User: What surface does this antibody Fv cover on its target, a DUF4258 domain-containing protein from unclassified Armatimonadota?

Target sequence: MAQAPGGFPLIQELVRQRKYYWSNHVGQQVDAGEFDETDLEACIRSGSVKKTERDRLGNSVGNKVYVIVGRDAKGRRFYTAGKILRSNGHQYFFITAHQAR

Starting Fv: VH: EVQLQQSGPELVKPGASVKMSCKASGYDVTIYYMHWVKQKPGQGLEWIGYILPASGFTKYNEKFKGKATLTSDKSSSTAYMELSSLASEDSAVYYCARIYENGLFDYWGQGTLVTVSA VL: NIMMTQSPSSLAVSAGEKVTMSCKSSQSLFNSRKGVNLLAWYQQKPGQSPKLLIYWASTRVSGVPDRFTGSGSGTDFTLTISSVQAEDLAVYYCHQSLNGYTFGGGTKLEIK

Co-folded model of the target and the binder:
């Protein structure tokens, strides 16, 4: 069986299972109503990995940060950056997020 | 390892503008927010705003809207802040700082001193 | 806007003494989604940039000595230095990140 590229299938599964959380910045945006969980989930479901960067802080699976661009729940372009953490069988951590123009 | 190198001190006249820089190294500047913080001599710290260099997305402390303008250049890993219509109360050290995953300022630049003098 | 008030504004103690300083916010800093108080303490030594000591009210950053203890919840927070050392000469700032980013006015610690 061919392996899925990188960790993206794992990211999609973690987000589908709601095994994720987010940075303070993303949290403030959600609290302000700029977007919500549904928008983040739609982005991961519909999106693709545009690039990966080295996670210099070293607390993520593969030392990678994933830039995933997709569409929010209303079909608007949506940008995320996040990483996979080794916690209780893995969780996804959203570092940044916003609507893309 | 991670370093935020800020531009040198500025001596400027009232009414002028100044643009200072913050060059990041040791990480991907585009993934993380870059914040700016003001500190008047002998006084406390005041948050100005932030930019996400990947997209140019900004947010400002309401107090600094119209005073500060944040920009970035991804190709040089540099964030910029421009202060307009300078007055004596704008004399301060200005820091750039990176916020990491927990909303915490984990790396700071050395500061840029701005002196507004008639 | 969340206001942050620190007290005292300054204090001086002898090395080895215990120091306690207060930070009060105009609103609760408890974030129900994270289950923590979004309150941090920063140290700024003379001529240096600020340095993070404690986050989530009571969690020390790796490498911060055990003599630094953060406590409190809601609107009332305390930083305690159990046995002050000469290198602790600094201004200490509390900071909230629940809504925006607000620093307190600082507490200046001097060593006699």
């Amino acid at each position: 069986m061919a392996q899925a590229p990188g960790g993206f299938p794992l990211i999609q599964e973690l987000v589908r299972q709601r095994k994720y959380y987010w940075s303070n910045h993303v949290g403030q945006q959600v609290d302000a109503g700029e977007f919500d969980e549904t928008d983040l989930e739609a982005c991961i479901r519909s999106g693709s990995v545009k690039k990966t960067e080295r996670d210099r802080l070293g607390n993520s699976v593969g030392n990678k940060v994933y830039v995933i661009v997709g569409r929010d729940a209303k079909g608007r372009r949506f940008y995320t950056a996040g990483k996979i953490l080794r916690s209780n069988g893995h969780q996804y951590f959203f570092i940044t997020a916003h609507q893309a123009r | 390892e991670v370093q935020l190198q800020q531009s040198g001190p500025e001596l400027v006249k009232p009414g002028a503008s100044v643009k200072m820089s913050c060059k990041a190294s040791g990480y991907d500047v585009t993934i993380y927010y870059m914040h700016w913080v003001k500190q008047k001599p002998g006084q406390g710290l005041e948050w100005i705003g932030y930019i996400l260099p990947a997209s140019g997305f900004t947010k400002y402390n309401e107090k600094f809207k119209g005073k500060a303008t944040l920009t970035s250049d991804k190709s040089s890993s540099t964030a910029y802040m421009e202060l307009s219509s300078l007055a004596s109360e704008d004399s301060a050290v200005y820091y750039c700082a990176r916020i990491y995953e927990n909303g915490l300022f984990d790396y700071w630049g050395q500061g840029t001193l701005v002196t507004v003098s008639a | 806007n969340i206001m942050m008030t620190q007290s005292p504004s300054s204090l001086a103690v002898s090395a080895g003494e215990k120091v306690t300083m207060s930070c009060k916010s105009s609103q609760s800093l408890f974030n129900s989604r994270k289950g923590v108080n979004l309150l941090a303490w920063y140290q700024q030594k003379p001529g240096q940039s600020p340095k993070l000591l404690i986050y989530w009210a009571s969690t020390r950053v790796s490498g911060v000595p055990d003599r630094f203890t953060g406590s409190g919840s809601g609107t009332d927070f305390t930083l305690t230095i159990s046995s002050v050392q000469a290198e602790d000469l600094a201004v200490y700032y509390c900071h909230q990140s629940l809504n925006g980013y607000t620093f307190g006015g600082g507490t200046k610690l001097e060593i006699k």

Model: It covers the helical stretch bearing Asn24, His25 and Gln28, neighboring strands carrying Lys83, Phe93, Ile95, Thr96 and His98, and a loop around Leu57. Numbering is sequential along each chain; antibody residues are marked VH or VL, and unmarked residues are the target's. All structures here, and all gains, losses and ties, are computed rather than measured.

User: With the starting Fv as the baseline, what does VH E101T do?

Model: It is predicted to be neutral, so the baseline stays. VH Glu101 in CDR-H3 forms a salt bridge with Lys83. Threonine gives that up but keeps the Phe93 contact and the backbone hydrogen bond to Asn24, and adds contacts with Ser23 and Ile95, which may compensate.

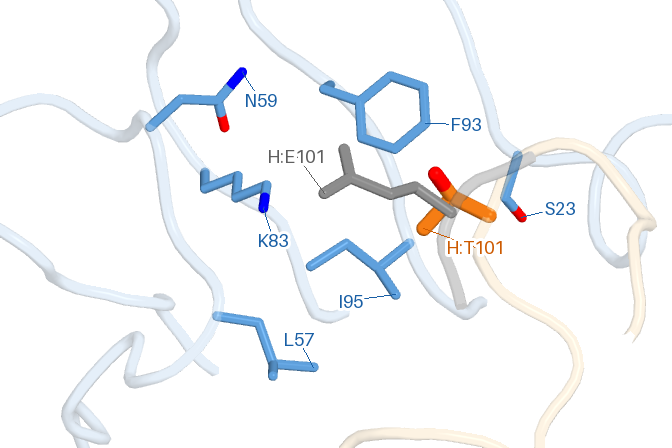
VH E101T near Lys83, Phe93 and Ile95, with the old side chain gray, the new one orange and target residues blue. Throughout, dashed lines are the polar contacts of just the one model drawn; the text follows the consensus of the predictions, so the two can differ.

User: What about VH Y33S, L52I and F57L together?

Model: This mutant is predicted to be deleterious. In the baseline, VH Tyr33 of CDR-H1 lies against His25 and Thr96, while in CDR-H2, VH Leu52 meets Tyr79 and Thr96, and VH Phe57 grazes Gln29 and Glu34. The mutant cannot be placed reliably, and no single substitution can be blamed.

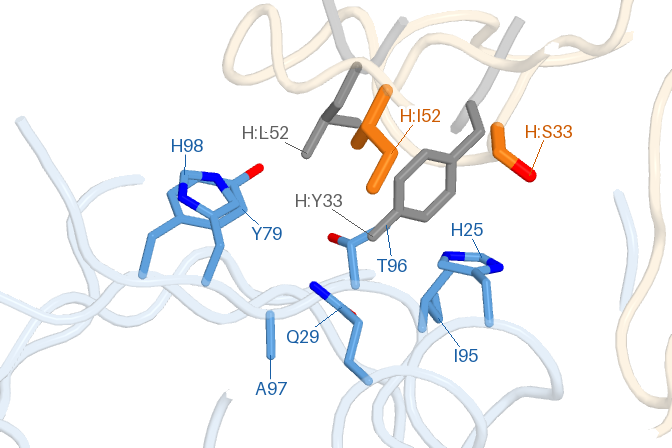
VH Y33S and L52I near His25, Tyr79 and Thr96.

User: And VH Y33H alone?

Model: Histidine is predicted to be damaging, and the binding arrangement becomes uncertain. Its smaller, more polar ring may cover His25 and Thr96 less well than tyrosine does.

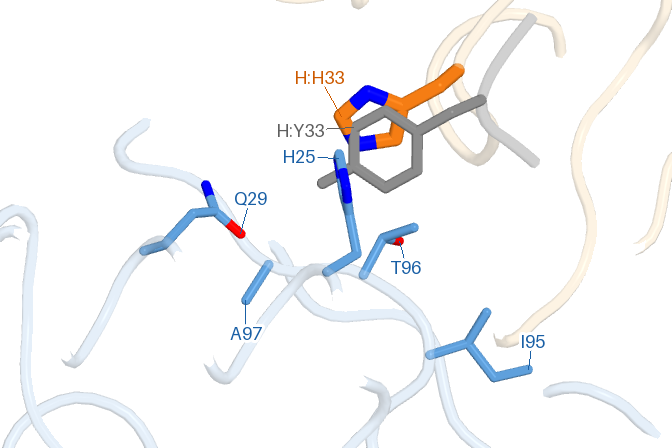
VH Y33H beside His25 and Thr96.

User: How does VH Y33T and L52Q with VL G100K fare?

Model: The combination is predicted to be deleterious, with no dependable model of the complex. Polar side chains replace both residues touching Thr96, and lysine replaces a CDR-L3 glycine whose backbone hydrogen-bonds to Gln28. Any of these could contribute.

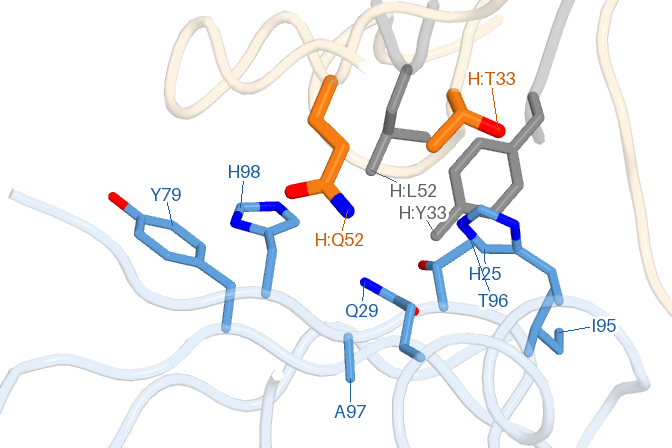
VH L52Q and Y33T near His25, Tyr79 and Thr96.

User: What happens with VH Y33L and K59N?

Model: The pair is predicted to be tolerated, without displacing the baseline. VH Leu33 keeps the His25 contact but loses Thr96, and VH Asn59 in CDR-H2 hydrogen-bonds to Gln28, where lysine had no consistent partner. The Fv shifts, trading hydrogen bonds to His98 and Asn24 for one to Thr96. Leucine's hydrophobic bulk may partly replace the ring, though the asparagine could be offsetting a loss.

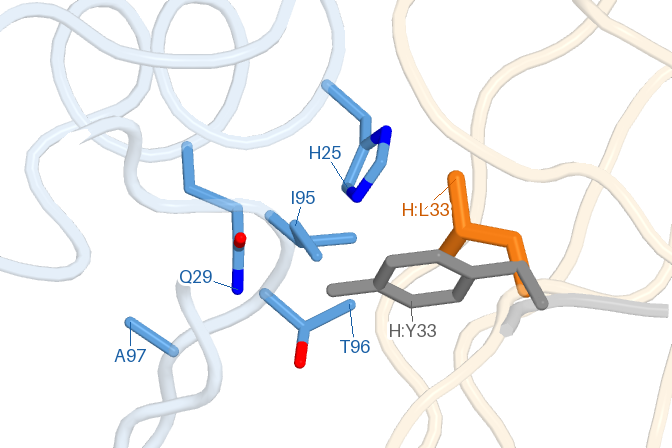
VH Y33L near His25, Gln29 and Thr96.

User: And VH Y33N?

Model: This substitution is predicted to be damaging, leaving the Fv's placement unresolved. As with histidine, a smaller polar side chain seems a poor replacement for tyrosine's broad surface against His25 and Thr96.

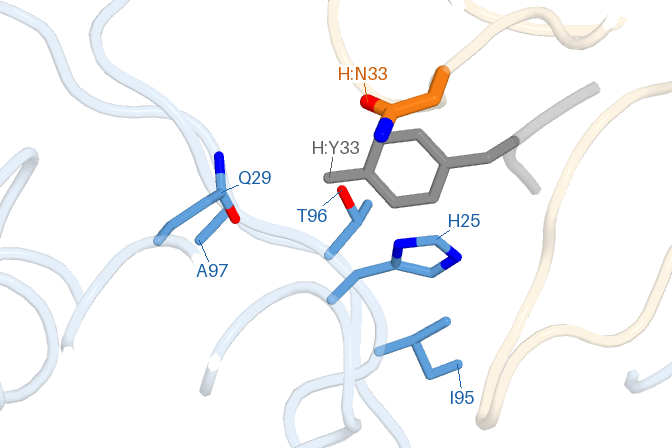
VH Y33N near His25, Ile95 and Thr96.

User: What does VL V61Y do?

Model: It is predicted to be beneficial and becomes the baseline. Neither valine nor tyrosine at this CDR-L2 position touches the target consistently, so the contacts do not explain the gain.

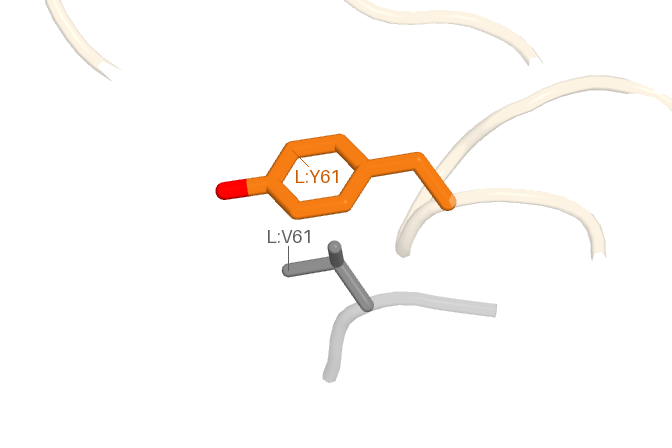
VL V61Y, with no target residue close enough to be drawn.

User: What about adding VH L52Y with VL R33K and K34M?

Model: This mutant is predicted to be strongly advantageous, and it takes over as the baseline. Where VH Leu52 simply touched Thr96, tyrosine rests against Thr96 and His98 and hydrogen-bonds to both, a good use of a ring tipped with a hydroxyl.

In CDR-L1, VL Arg33 had a Trp22 contact and a Glu37 salt bridge, while VL Lys34 only brushed Trp22. Their replacements both lie against Tyr21, and VL Lys33 makes a backbone hydrogen bond with Ser87. The Fv also shifts, gaining contacts with Lys51 and Tyr79 while losing some others, so the credit belongs to the set.

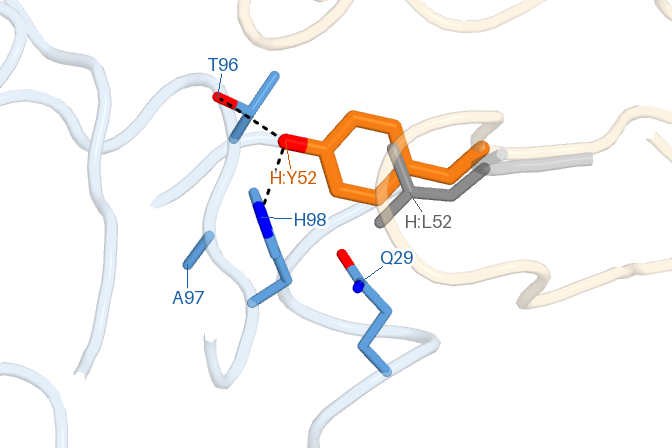
VH L52Y near Thr96 and His98, with the old binder laid onto the new pose.

User: How does VL S97N compare?

Model: Asparagine is predicted to be severely deleterious. VL Ser97 in CDR-L3 makes a backbone hydrogen bond with Asn24, whereas the mutant yields no trustworthy arrangement. The loop's shape may be disturbed, but the contacts give no clear cause.

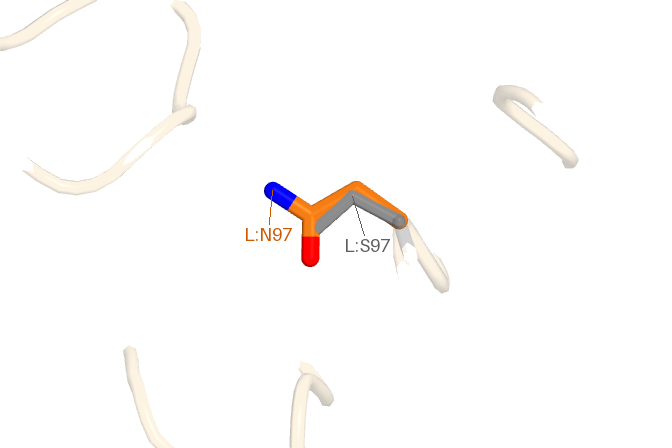
VL S97N, with the mutant laid onto the earlier design's pose and no target residue close enough to be drawn.

User: And VH Y100P?

Model: Proline is predicted to be damaging. VH Tyr100 in CDR-H3 hydrogen-bonds to Asp55 and lies against Arg56, Leu57 and Ile95; proline retains only Leu57. The neighboring VH Glu101 also loses its backbone hydrogen bond to His25. New CDR-H1 contacts apparently cannot make up for the missing ring and hydroxyl.

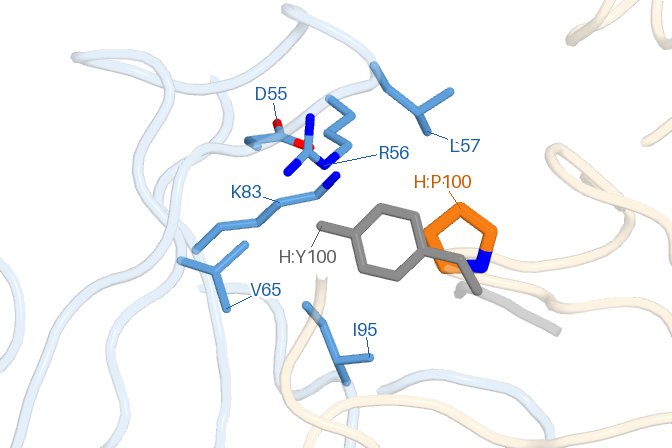
VH Y100P near Asp55, Arg56, Leu57 and Ile95.

User: What comes of VH D28E and Y33N with VL Y55L?

Model: Together they are predicted to be highly deleterious. In CDR-H1, VH Glu28 loses aspartate's salt bridge with Lys51 yet stays near the negatively charged Glu53. VH Asn33 hydrogen-bonds to His25 but gives up tyrosine's Thr96 contact and Gln29 hydrogen bond. In the framework, VL Leu55 lacks tyrosine's contact with Leu57. VH His35 also loses its bond to His25, so the damage may have several sources.

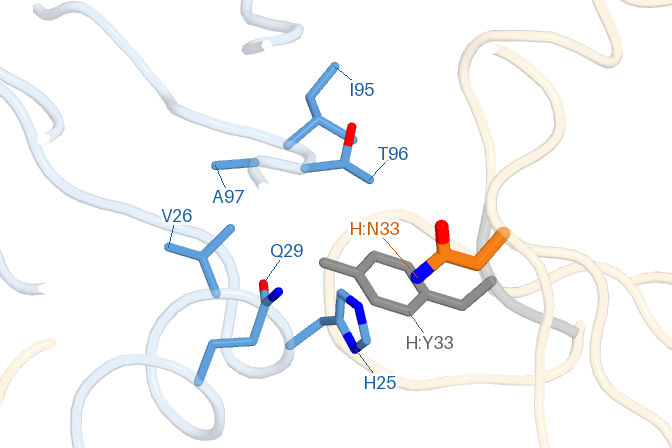
VH Y33N near His25, Gln29 and Thr96.

User: And VH Y33F, A54E and Y107T?

Model: That mutant is predicted to be very damaging. VH Phe33 still covers His25 and Thr96 but has no hydroxyl for Gln29. VH Glu54 in CDR-H2 touches His98 as alanine did, and VH Thr107 in CDR-H3 skims Arg56 as tyrosine did. Elsewhere, the VH Tyr52 hydrogen bond to Thr96 disappears, as do contacts with Val65 and Ile95. The missing hydroxyl or the added charge could be responsible, but neither is isolated.

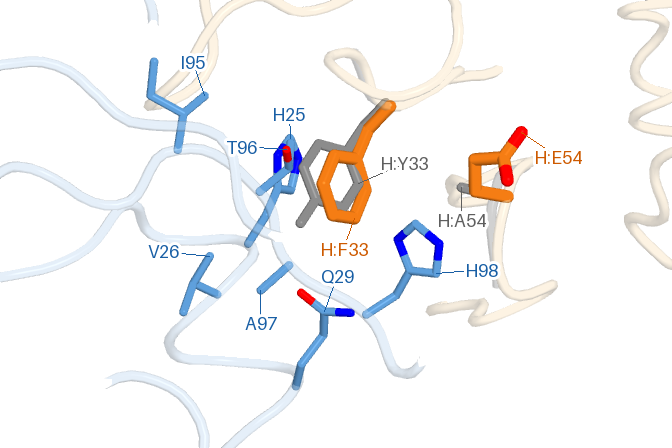
VH Y33F and A54E near His25, Gln29, Thr96 and His98.

User: What do VH I99V and Y107R do?

Model: These CDR-H3 substitutions are predicted to be advantageous, and both join the baseline. VH Val99 has less contact with His25 than isoleucine had, and VH Arg107 loses tyrosine's faint contact with Arg56. Meanwhile, VL Tyr101 gains hydrogen bonds to Asn24 and Gln28. The benefit may therefore be indirect, with CDR-L3 settling better against the helix.

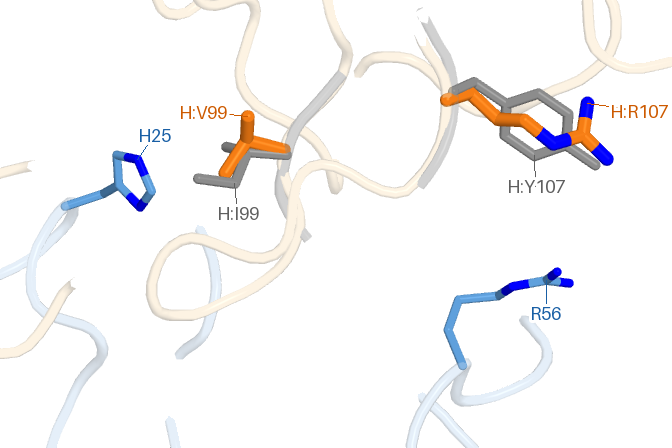
VH I99V and Y107R with His25 and Arg56.

User: What about VH F57L with E101V?

Model: The pair is predicted to be strongly deleterious. VH Phe57 now spans Gln28, Gln29, Ala32 and Glu34, while the smaller leucine reaches only Gln29. VH Val101 touches Leu57 and Phe93 but loses glutamate's Lys83 salt bridge and backbone hydrogen bond to His25. Threonine was tolerated without that salt bridge in the starting Fv, so lost charge alone may not explain the drop.

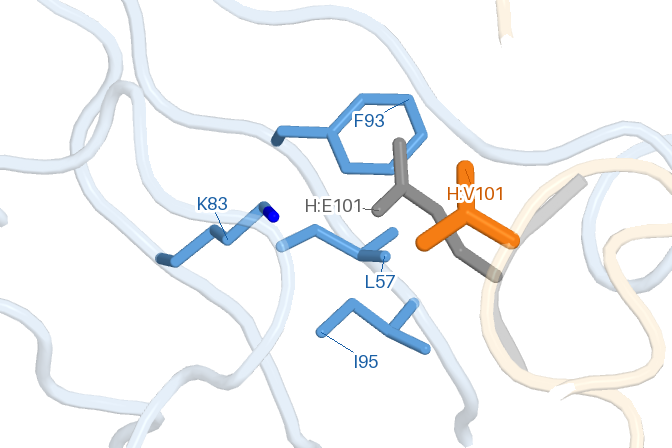
VH E101V near Leu57, Lys83 and Phe93.

User: How do VH Y50L, Y100F and L104Q fare?

Model: This combination is predicted to be severely damaging. In CDR-H2, VH Leu50 keeps His25 but loses tyrosine's contact and hydrogen bond with Gln28. VH Phe100 holds only Leu57, losing the Asp55 hydrogen bond along with Arg56 and Ile95. VH Gln104 in CDR-H3 gives up leucine's contact with Leu57. VL Trp56 also leaves Leu57, and VL Tyr61 loses a hydrogen bond it has acquired to Arg56, suggesting a looser grip on that whole loop.

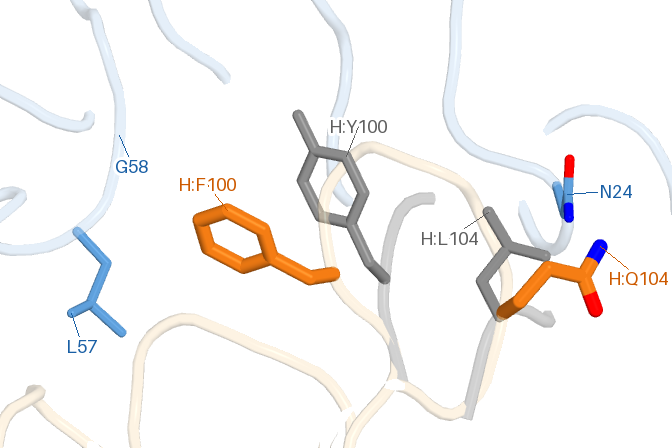
VH Y100F and L104Q near Asn24, Leu57 and Gly58, with the old binder laid onto the new pose.

User: And VL S97E?

Model: Glutamate is predicted to be neutral, and the baseline is unchanged. It keeps serine's backbone hydrogen bond to Asn24, and VL Leu98 gains one there as VL Tyr101 loses its own. Since glutamate is larger than asparagine, size alone seems unlikely to explain the S97N result.

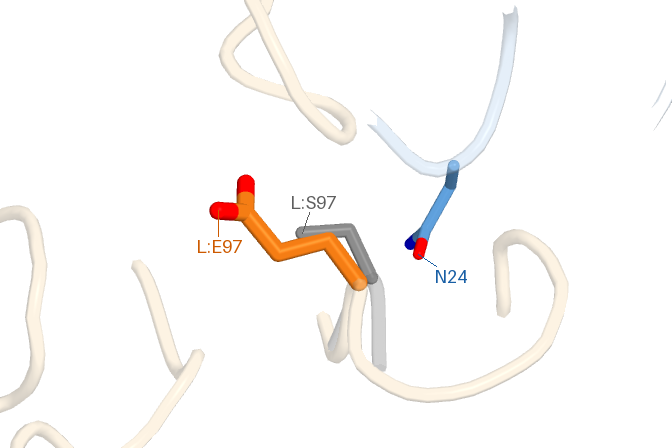
VL S97E beside Asn24.

User: Which design comes out best overall?

Model: The one carrying VH L52Y, I99V and Y107R with VL R33K, K34M and V61Y. It is predicted to be far better than the start, and its interface is modelled with confidence.

Final Fv: VH: EVQLQQSGPELVKPGASVKMSCKASGYDVTIYYMHWVKQKPGQGLEWIGYIYPASGFTKYNEKFKGKATLTSDKSSSTAYMELSSLASEDSAVYYCARVYENGLFDRWGQGTLVTVSA VL: NIMMTQSPSSLAVSAGEKVTMSCKSSQSLFNSKMGVNLLAWYQQKPGQSPKLLIYWASTRYSGVPDRFTGSGSGTDFTLTISSVQAEDLAVYYCHQSLNGYTFGGGTKLEIK

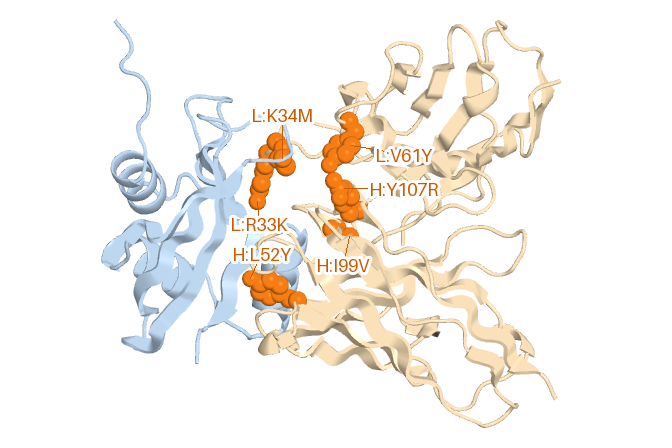
The whole final complex, with the target pale blue, the binder pale orange and side chains that differ from the start as orange spheres.

User: What does this target want from a binder?

Model: The predictions favor tyrosines that supply both a broad surface and a hydrogen bond: VH Tyr33 over His25 and Thr96, VH Tyr52 at Thr96 and His98, VH Tyr100 at the Asp55 loop, and VH Tyr50 and VL Tyr101 along the helix. VH His35 adds a bond to His25.

Around these, the favored design has hydrophobic side chains: VH Phe57 over the helix, VL Met34 against Tyr21 and Phe93, and VH Leu104, VL Tyr55 and VL Trp56 around Leu57. VH Asp28 and Glu101 pair with Lys51 and Lys83, although threonine at VH 101 was tolerated in the starting Fv. Many of these preferences rest on modelled contacts or grouped substitutions, so their individual weight is uncertain.

The clearest things to avoid, each predicted to be damaging on its own, are histidine or asparagine at VH 33, proline at VH 100 and asparagine at VL 97. The predictions also generally disfavor stripping rings or hydroxyls from several contact positions at once.